The target is a DUF6898 family protein from Minwuia.

Target sequence: MSDVYLEYTVMDDMVRVAAIDEATGTEAILIGPVSAGRKALKQAAIQKLEYVLAKQAKAARSDTPRPGYWA

Starting nanobody, numbered sequentially along the chain: QVQLVESGGGLVQAGDSLRLSCAASGRTFSDYWMGWFRQALGKEREFVAVISSSGRSTYYTDSVKGRFTISRDNAKNTVYLQMNSLKPEDTAVYYCARFAGLIIDLINPEGYVDYWGQGTQVTVSS

Predicted structure:
Amino acid sequence: MSDVYLEYTVMDDMVRVAAIDEATGTEAILIGPVSAGRKALKQAAIQKLEYVLAKQAKAARSDTPRPGYWA
Amino acid sequence: QVQLVESGGGLVQAGDSLRLSCAASGRTFSDYWMGWFRQALGKEREFVAVISSSGRSTYYTDSVKGRFTISRDNAKNTVYLQMNSLKPEDTAVYYCARFAGLIIDLINPEGYVDYWGQGTQVTVSS
């Protein structure tokens, strides 16, 4: 399992959290109120990142020849 | 039931300013985060700006940062978008939006909107 980095940016009553998969550089970016708490924002960001990574892995099983490699 | 009605769109020249307004119906306007999206012809609707329920925090897409300002007046149930230094690339239908949840995914933020306005056209000629 790849490491996940968390980046928080706090504004007055708003928090931006990015969850970043180290291996792929894929990120999920959420915003929410400070009152929601960092734990809830962290869990939501990680959950969203996991969803995106799973979707990418599913798409990667589709093999289609690319035009550029046979010219 | 919530209705959002945008106004203030029009045809302007590059470099001009324009102010959009969004009037919201209902008694709980001040409980919700509000935003603006835009959709250019042939493109998907994209996030422009969001403002917290208190009006104290804002967040903008990179292409409008420093030029556009979102604000709100909770006594009037109104959200504004002040658009300065307009460019032809800003040409779009602008939509007012109310966010349903407390946490918004900035990669797919329109999935977190529960009410949309009908939109107002902004056209910027060169």

Every structure here is computed, and each reported effect rests on a prediction rather than a measurement.

With L102R and I107P in the nanobody's CDR3, predicted binding comes out weaker than for the starting design. Leu102 originally rests on the target's Pro33, and Ile107 on its Ile29. The mutant cannot be placed reliably, so its contacts are unknown, but a charge on a nonpolar surface or a proline constraining the loop could be responsible.

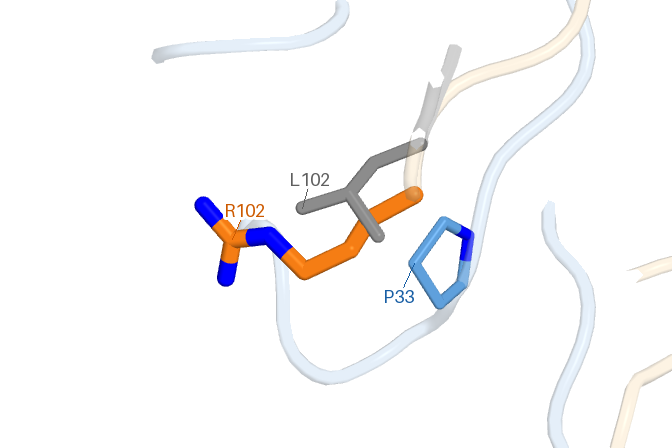
L102R laid onto the earlier pose beside target Pro33, with the old side chain gray, the new one orange and the target blue. Throughout, dashed lines are the polar contacts of just the one model drawn; a bond that most other predictions lack is treated as absent in the text.

Modelled binding under I103G and L106Y, also in CDR3, is impaired. In the starting design, Ile103 packs against the target's Leu30 and Leu41, while Leu106 lies on its Ile29 and Ile31. Again no dependable complex emerges. Glycine strips away a hydrophobic anchor and tyrosine demands more room, and either could do harm.

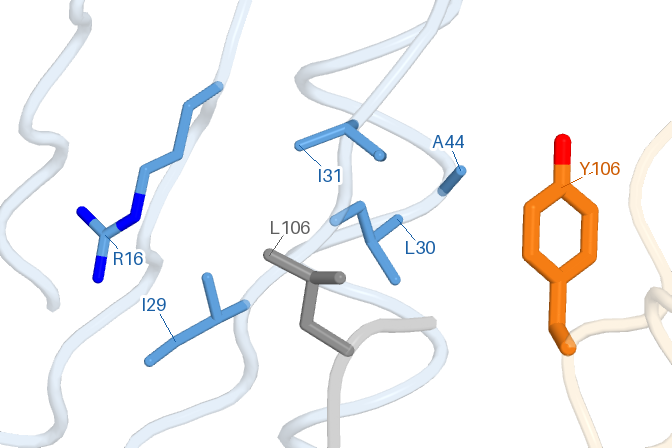
L106Y laid onto the earlier pose among target Arg16, Ile29, Leu30, Ile31 and Ala44.

Given S57Y in CDR2, the model would expect greatly diminished binding. Ser57 hydrogen-bonds to both the backbone and side chain of the target's Asp13 and touches its Met14. The mutant's position is uncertain, but an aromatic ring is probably too large for so close a fit.

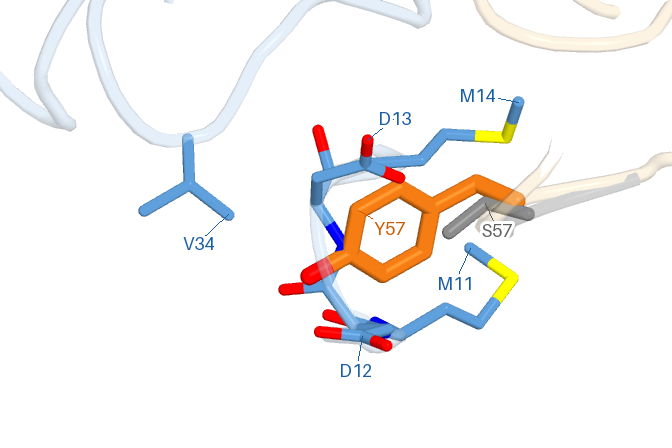
S57Y laid onto the earlier pose near target Met11 through Met14 and Val34.

If we introduce S52T in CDR2 and L102G, we see tighter predicted binding, and this mutant becomes the best design so far. Thr52 keeps serine's hydrogen bond to the target's Asp13 and, with its extra methyl group, now packs against Asp13 and Met14. Gly102 gives up leucine's contact with target Pro33, only grazing that strand. Better packing at 52 or a freer loop at 102 could explain the gain.

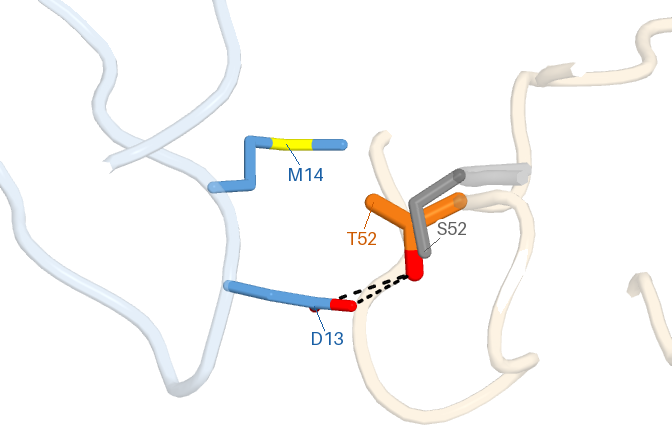
S52T beside target Asp13 and Met14.

With S57D, predicted binding comes out about equal to the best design so far, which keeps its serine. Asp57 hydrogen-bonds to the target backbone from Asp12 to Met14, but it sits near the like charges of Asp12 and Asp13, and the binder's Arg56 loses its salt bridge to Asp12. Gains and losses appear to cancel.

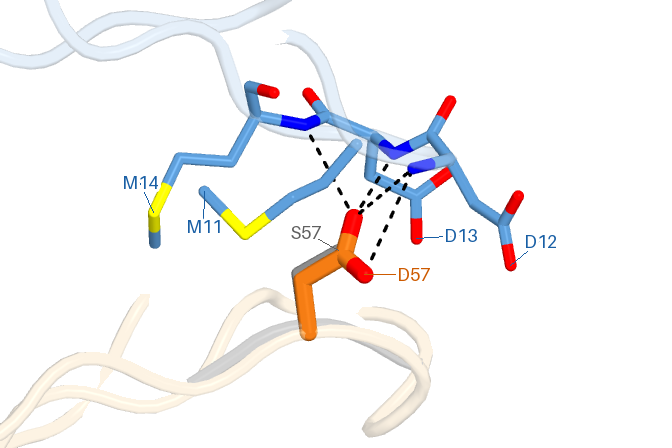
S57D against target Met11, Asp12, Asp13 and Met14.

Computed binding under S57H and I103F is severely impaired. The swaps replace the serine bonded to the target's acidic loop and the isoleucine nestled among its Leu30, Ala36, Ala40, Leu41 and Ala44. No trustworthy arrangement is found, and either ring might crowd its site.

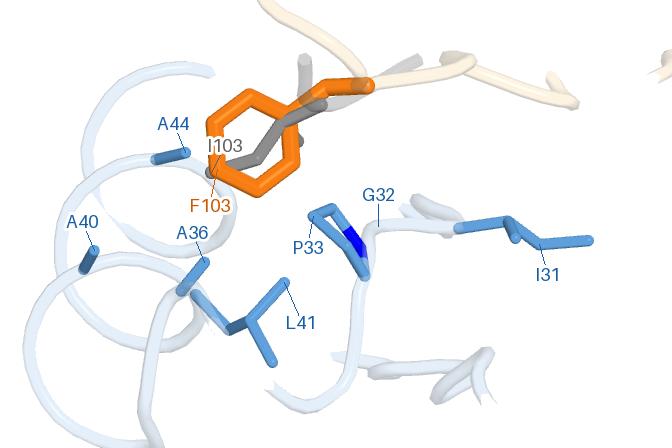
I103F with target Ile31 through Pro33, Ala36, Ala40, Leu41 and Ala44.

Given W33F in CDR1 and I107D, the model would expect diminished binding. Trp33 spans the target's Met14, Ile31, Gly32 and Pro33, whereas the smaller phenylalanine reaches only the last two. Asp107 gives up isoleucine's contact with target Ala28 but forms a salt bridge to Lys48. The shrunken aromatic contact is a plausible cause, though the binder's Tyr59 also loses a hydrogen bond to target Arg16.

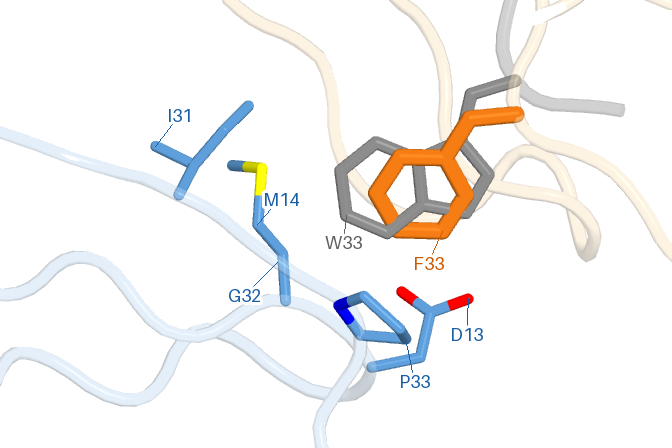
W33F near target Asp13, Met14 and Ile31 through Pro33.

If we introduce S57P, we see much looser predicted binding. The model cannot settle on a complex. Proline has neither a hydroxyl nor a backbone NH, so it cannot reproduce serine's hydrogen bonds to the target loop, and it may also distort CDR2.

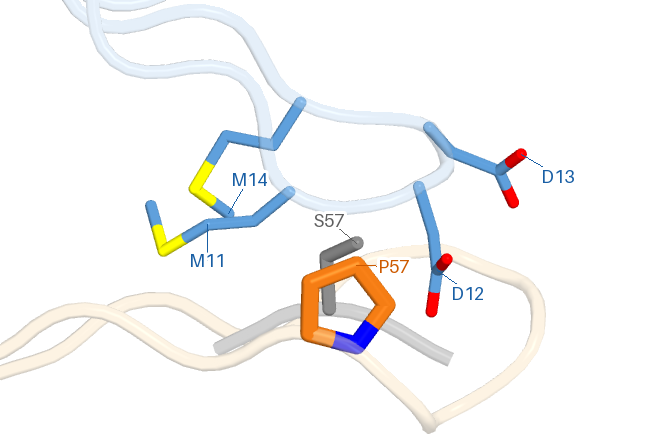
S57P with target Met11, Asp12, Asp13 and Met14.

With D105W in CDR3, predicted binding comes out stronger, making this the best design so far. Asp105 formed a salt bridge with the target's Lys48. Tryptophan instead packs against that lysine and the target's Leu30, Tyr51 and Val52. Lysine has a long hydrocarbon stem, and covering it along with its nonpolar neighbors seems worth more here than pairing with its charge.

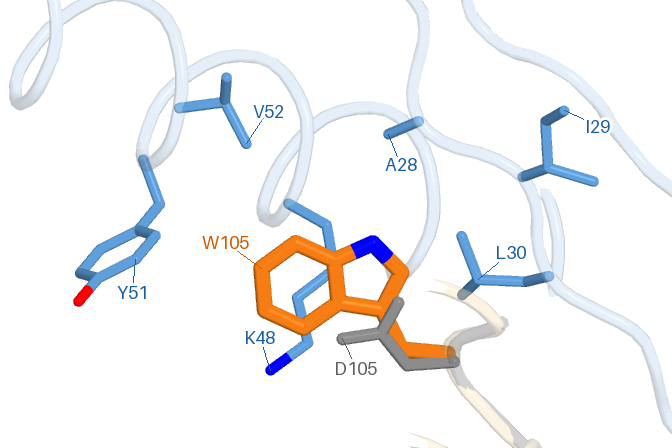
D105W among target Ala28, Ile29, Leu30, Lys48, Tyr51 and Val52.

Modelled binding under I107D and Y112D, both in CDR3, is improved, and the pair is carried forward. Ile107 had by now no lasting contact, while Asp107 forms a salt bridge with the target's Lys48. Tyr112 only brushed that lysine, and Asp112 makes no stable contact. The binder's Trp105 also extends to target Ile29, Ala44 and Ala45. The restored charge pair is an attractive explanation, although the two swaps cannot be separated.

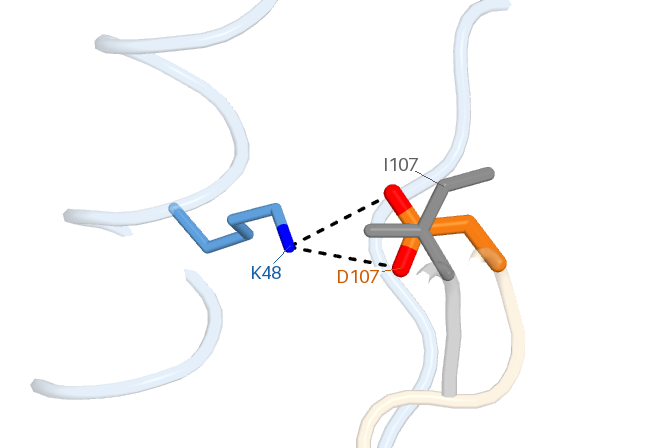
I107D beside target Lys48.

Given R56K and S57E in CDR2, the model would expect diminished binding. Arg56 forms salt bridges with both Asp12 and Asp13 of the target, whereas lysine merely touches Asp12. Glu57 loses serine's hydrogen bonds and brings a negative charge close to Asp12. Both changes appear to suit this acidic loop poorly.

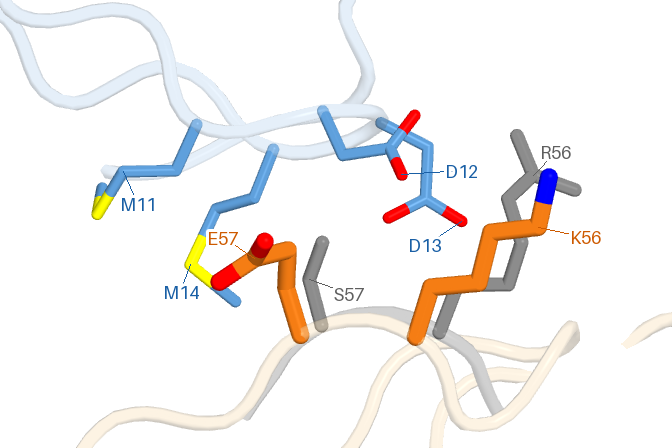
S57E and R56K against target Met11, Asp12, Asp13 and Met14.

If we introduce T52K and G102L, we see much looser predicted binding. Lys52 replaces threonine's hydrogen bond with a salt bridge to the target's Asp13, and Leu102 returns to its Pro33. However, the binder's Ser54 loses its bond to Asp13, and Arg56 its bridge to Asp12. The long lysine may disturb more than it adds, though the leucine could share the cost.

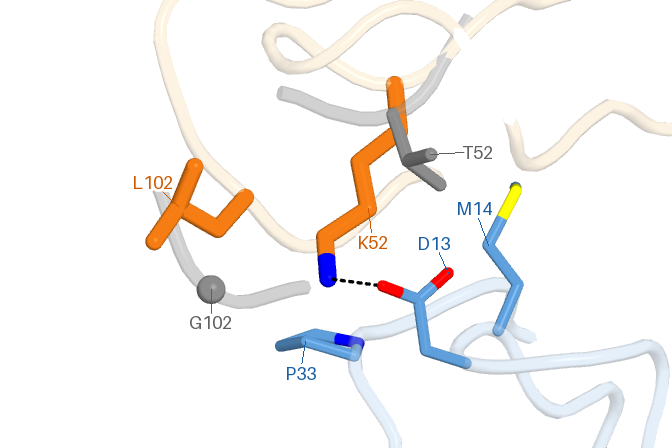
T52K and G102L with target Asp13, Met14 and Pro33.

With I103M, predicted binding comes out weaker than for the best design so far. Methionine keeps the contact with the target's Leu41 and reaches its Ala44, but leaves Leu30. Branched isoleucine probably fills the space between strand and helix better than a flexible, unbranched chain.

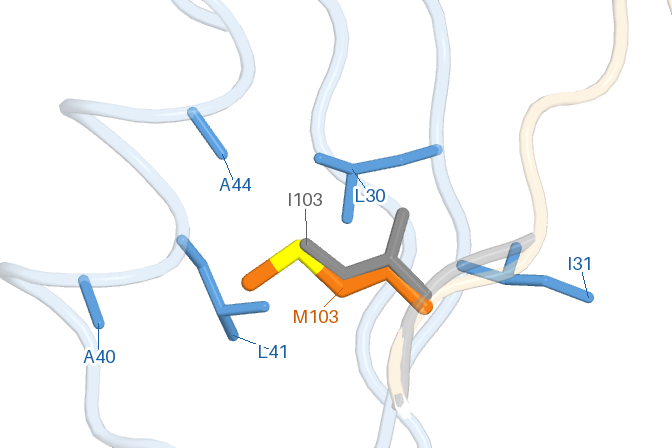
I103M among target Leu30, Ile31, Ala40, Leu41 and Ala44.

Computed binding under W33F and L106I is severely impaired. Phe33 again fails to reach the target's Met14 and Ile31. Ile106 keeps leucine's backbone hydrogen bond to target Ile29 and its packing on Ile29 and Ile31, although the neighboring Trp105 loses touch with Ile29. The repeated loss of contact at 33 suggests that tryptophan's full width matters.

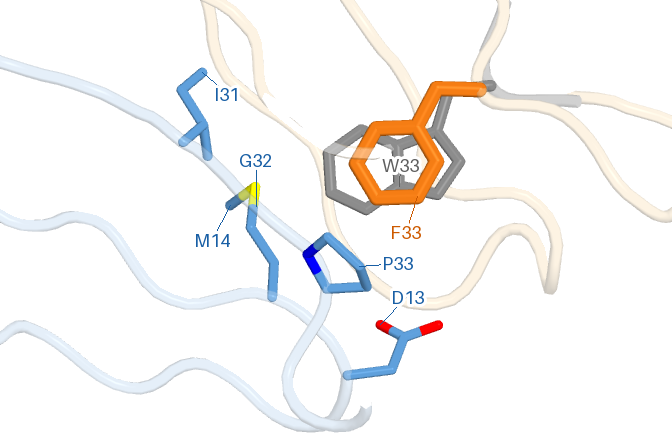
W33F beside target Asp13, Met14, Ile31, Gly32 and Pro33.

Given W105D and D107I, which restore two starting residues, the model would expect greatly diminished binding. Asp105 takes over the salt bridge to the target's Lys48 but lacks tryptophan's contacts with Ile29, Ala44 and Ala45, and Ile107 only skims the surface. Since a bridge exists either way, the lost hydrophobic cover is the likelier cause.

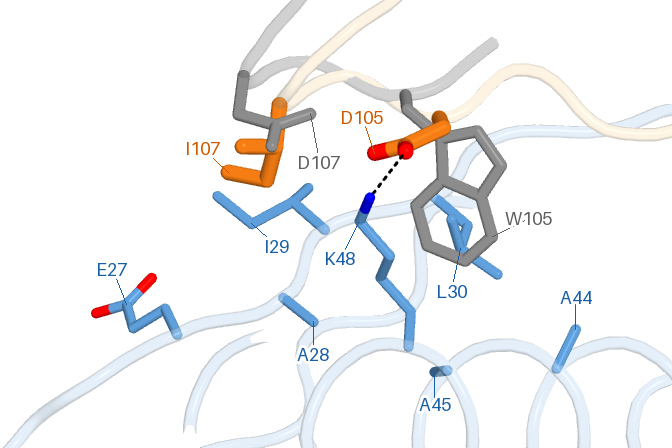
W105D and D107I with target Glu27 through Leu30, Ala44, Ala45 and Lys48.

If we introduce R56K and S57N, we see much looser predicted binding. Lys56 hardly reaches the two target aspartates that arginine bridges. Asn57 still hydrogen-bonds to the target's Asp13, but its backbone partner shifts from Asp13 to Met11. Lysine again seems unable to stand in for arginine's broad guanidinium group.

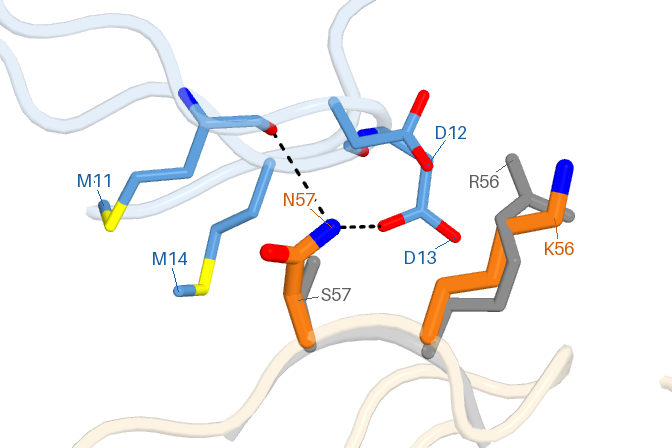
S57N and R56K near target Met11, Asp12, Asp13 and Met14.

With S57N alone, predicted binding comes out weaker than for the best design so far. Asparagine keeps a hydrogen bond to the target's Asp13 but loses the one to its backbone, and the binder's Arg56 no longer packs against Asp13. The drop is smaller than in the previous mutant, implying that R56K carries a cost of its own.

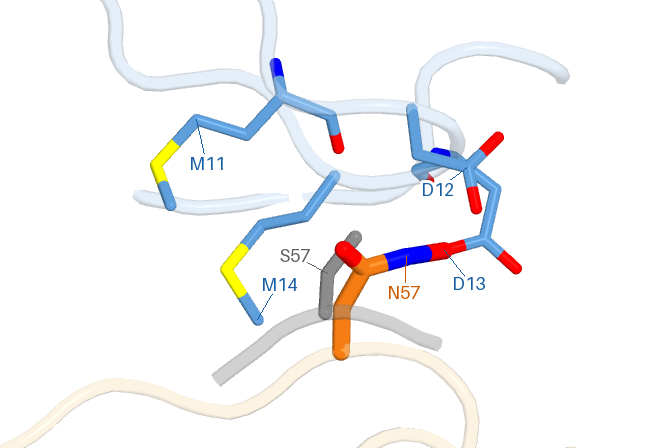
S57N beside target Met11, Asp12, Asp13 and Met14.

Modelled binding under T52S and L106I is impaired. Ser52 keeps the hydrogen bond to the target's Asp13 but loses threonine's packing on Asp13 and Met14, while Ile106 makes the same contacts as leucine. This points toward the missing methyl group, without excluding a subtler cost at 106.

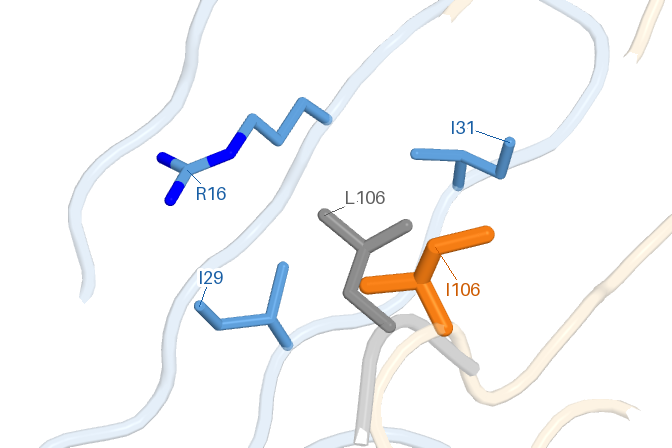
L106I with target Arg16, Ile29 and Ile31.

Given S54R in CDR2, the model would expect essentially unaltered binding, and the swap is not kept. Ser54 hydrogen-bonds to the target's Asp13, whereas arginine scarcely meets it. The binder's Arg56 also loses its bridge to Asp13, perhaps offset by a new hydrogen bond from the Ser57 backbone. The added positive charge finds no partner.

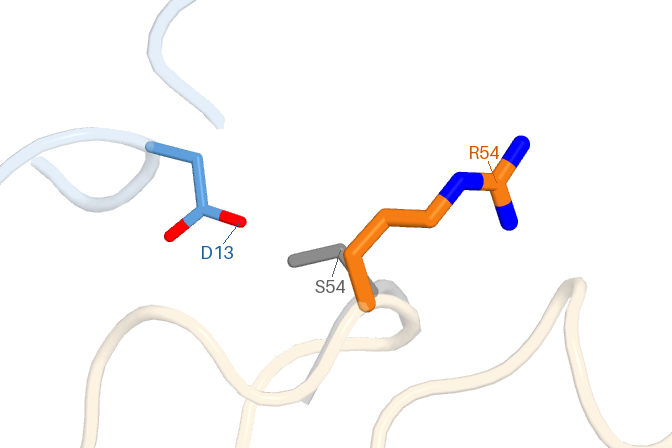
S54R beside target Asp13.

The best design overall carries S52T, L102G, D105W, I107D and Y112D. It has a confidently modelled interface and is predicted to bind far better than the starting nanobody.

Final sequence: QVQLVESGGGLVQAGDSLRLSCAASGRTFSDYWMGWFRQALGKEREFVAVITSSGRSTYYTDSVKGRFTISRDNAKNTVYLQMNSLKPEDTAVYYCARFAGGIIWLDNPEGDVDYWGQGTQVTVSS

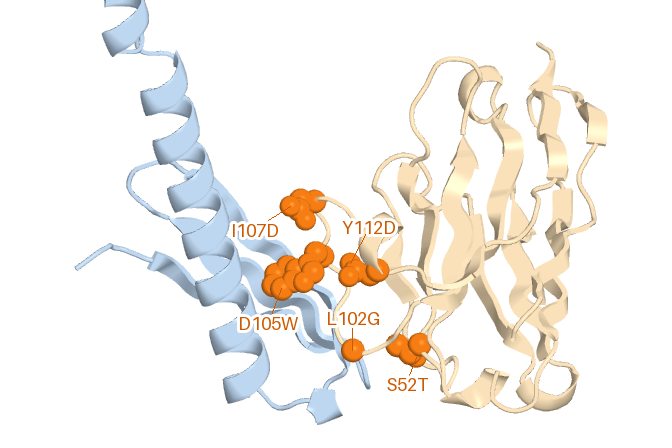
The final complex, with the target pale blue, the binder pale orange and the side chains that differ from the start as orange spheres.

The predictions favor a binder that covers this target's nonpolar strand and helix while gripping its acidic loop. In CDR3, Ile104 and Leu106 pair backbone to backbone with the target's Ile31 and Ile29, branched Ile103 fits against its Leu30 and Leu41, and a large aromatic at 105 lies across Leu30 and the helix. The target's Lys48 appears best served by that tryptophan plus an aspartate at 107. In CDR1, Trp33 supplies a wide ring reaching from target Met14 to Pro33. Gly102 and Asp112 accompany gains but are never tested alone.

At the target's Asp12 and Asp13, the predictions favor threonine at 52, arginine at 56 and a short side chain at 57 that bonds to the Asp13 backbone, with serine and aspartate about equal. Position 54 is more forgiving. They argue against rings, proline or asparagine at 57, lysine at 56 and methionine at 103 and, less certainly because these come in pairs, against lysine at 52, a smaller ring at 33 or replacing Leu106.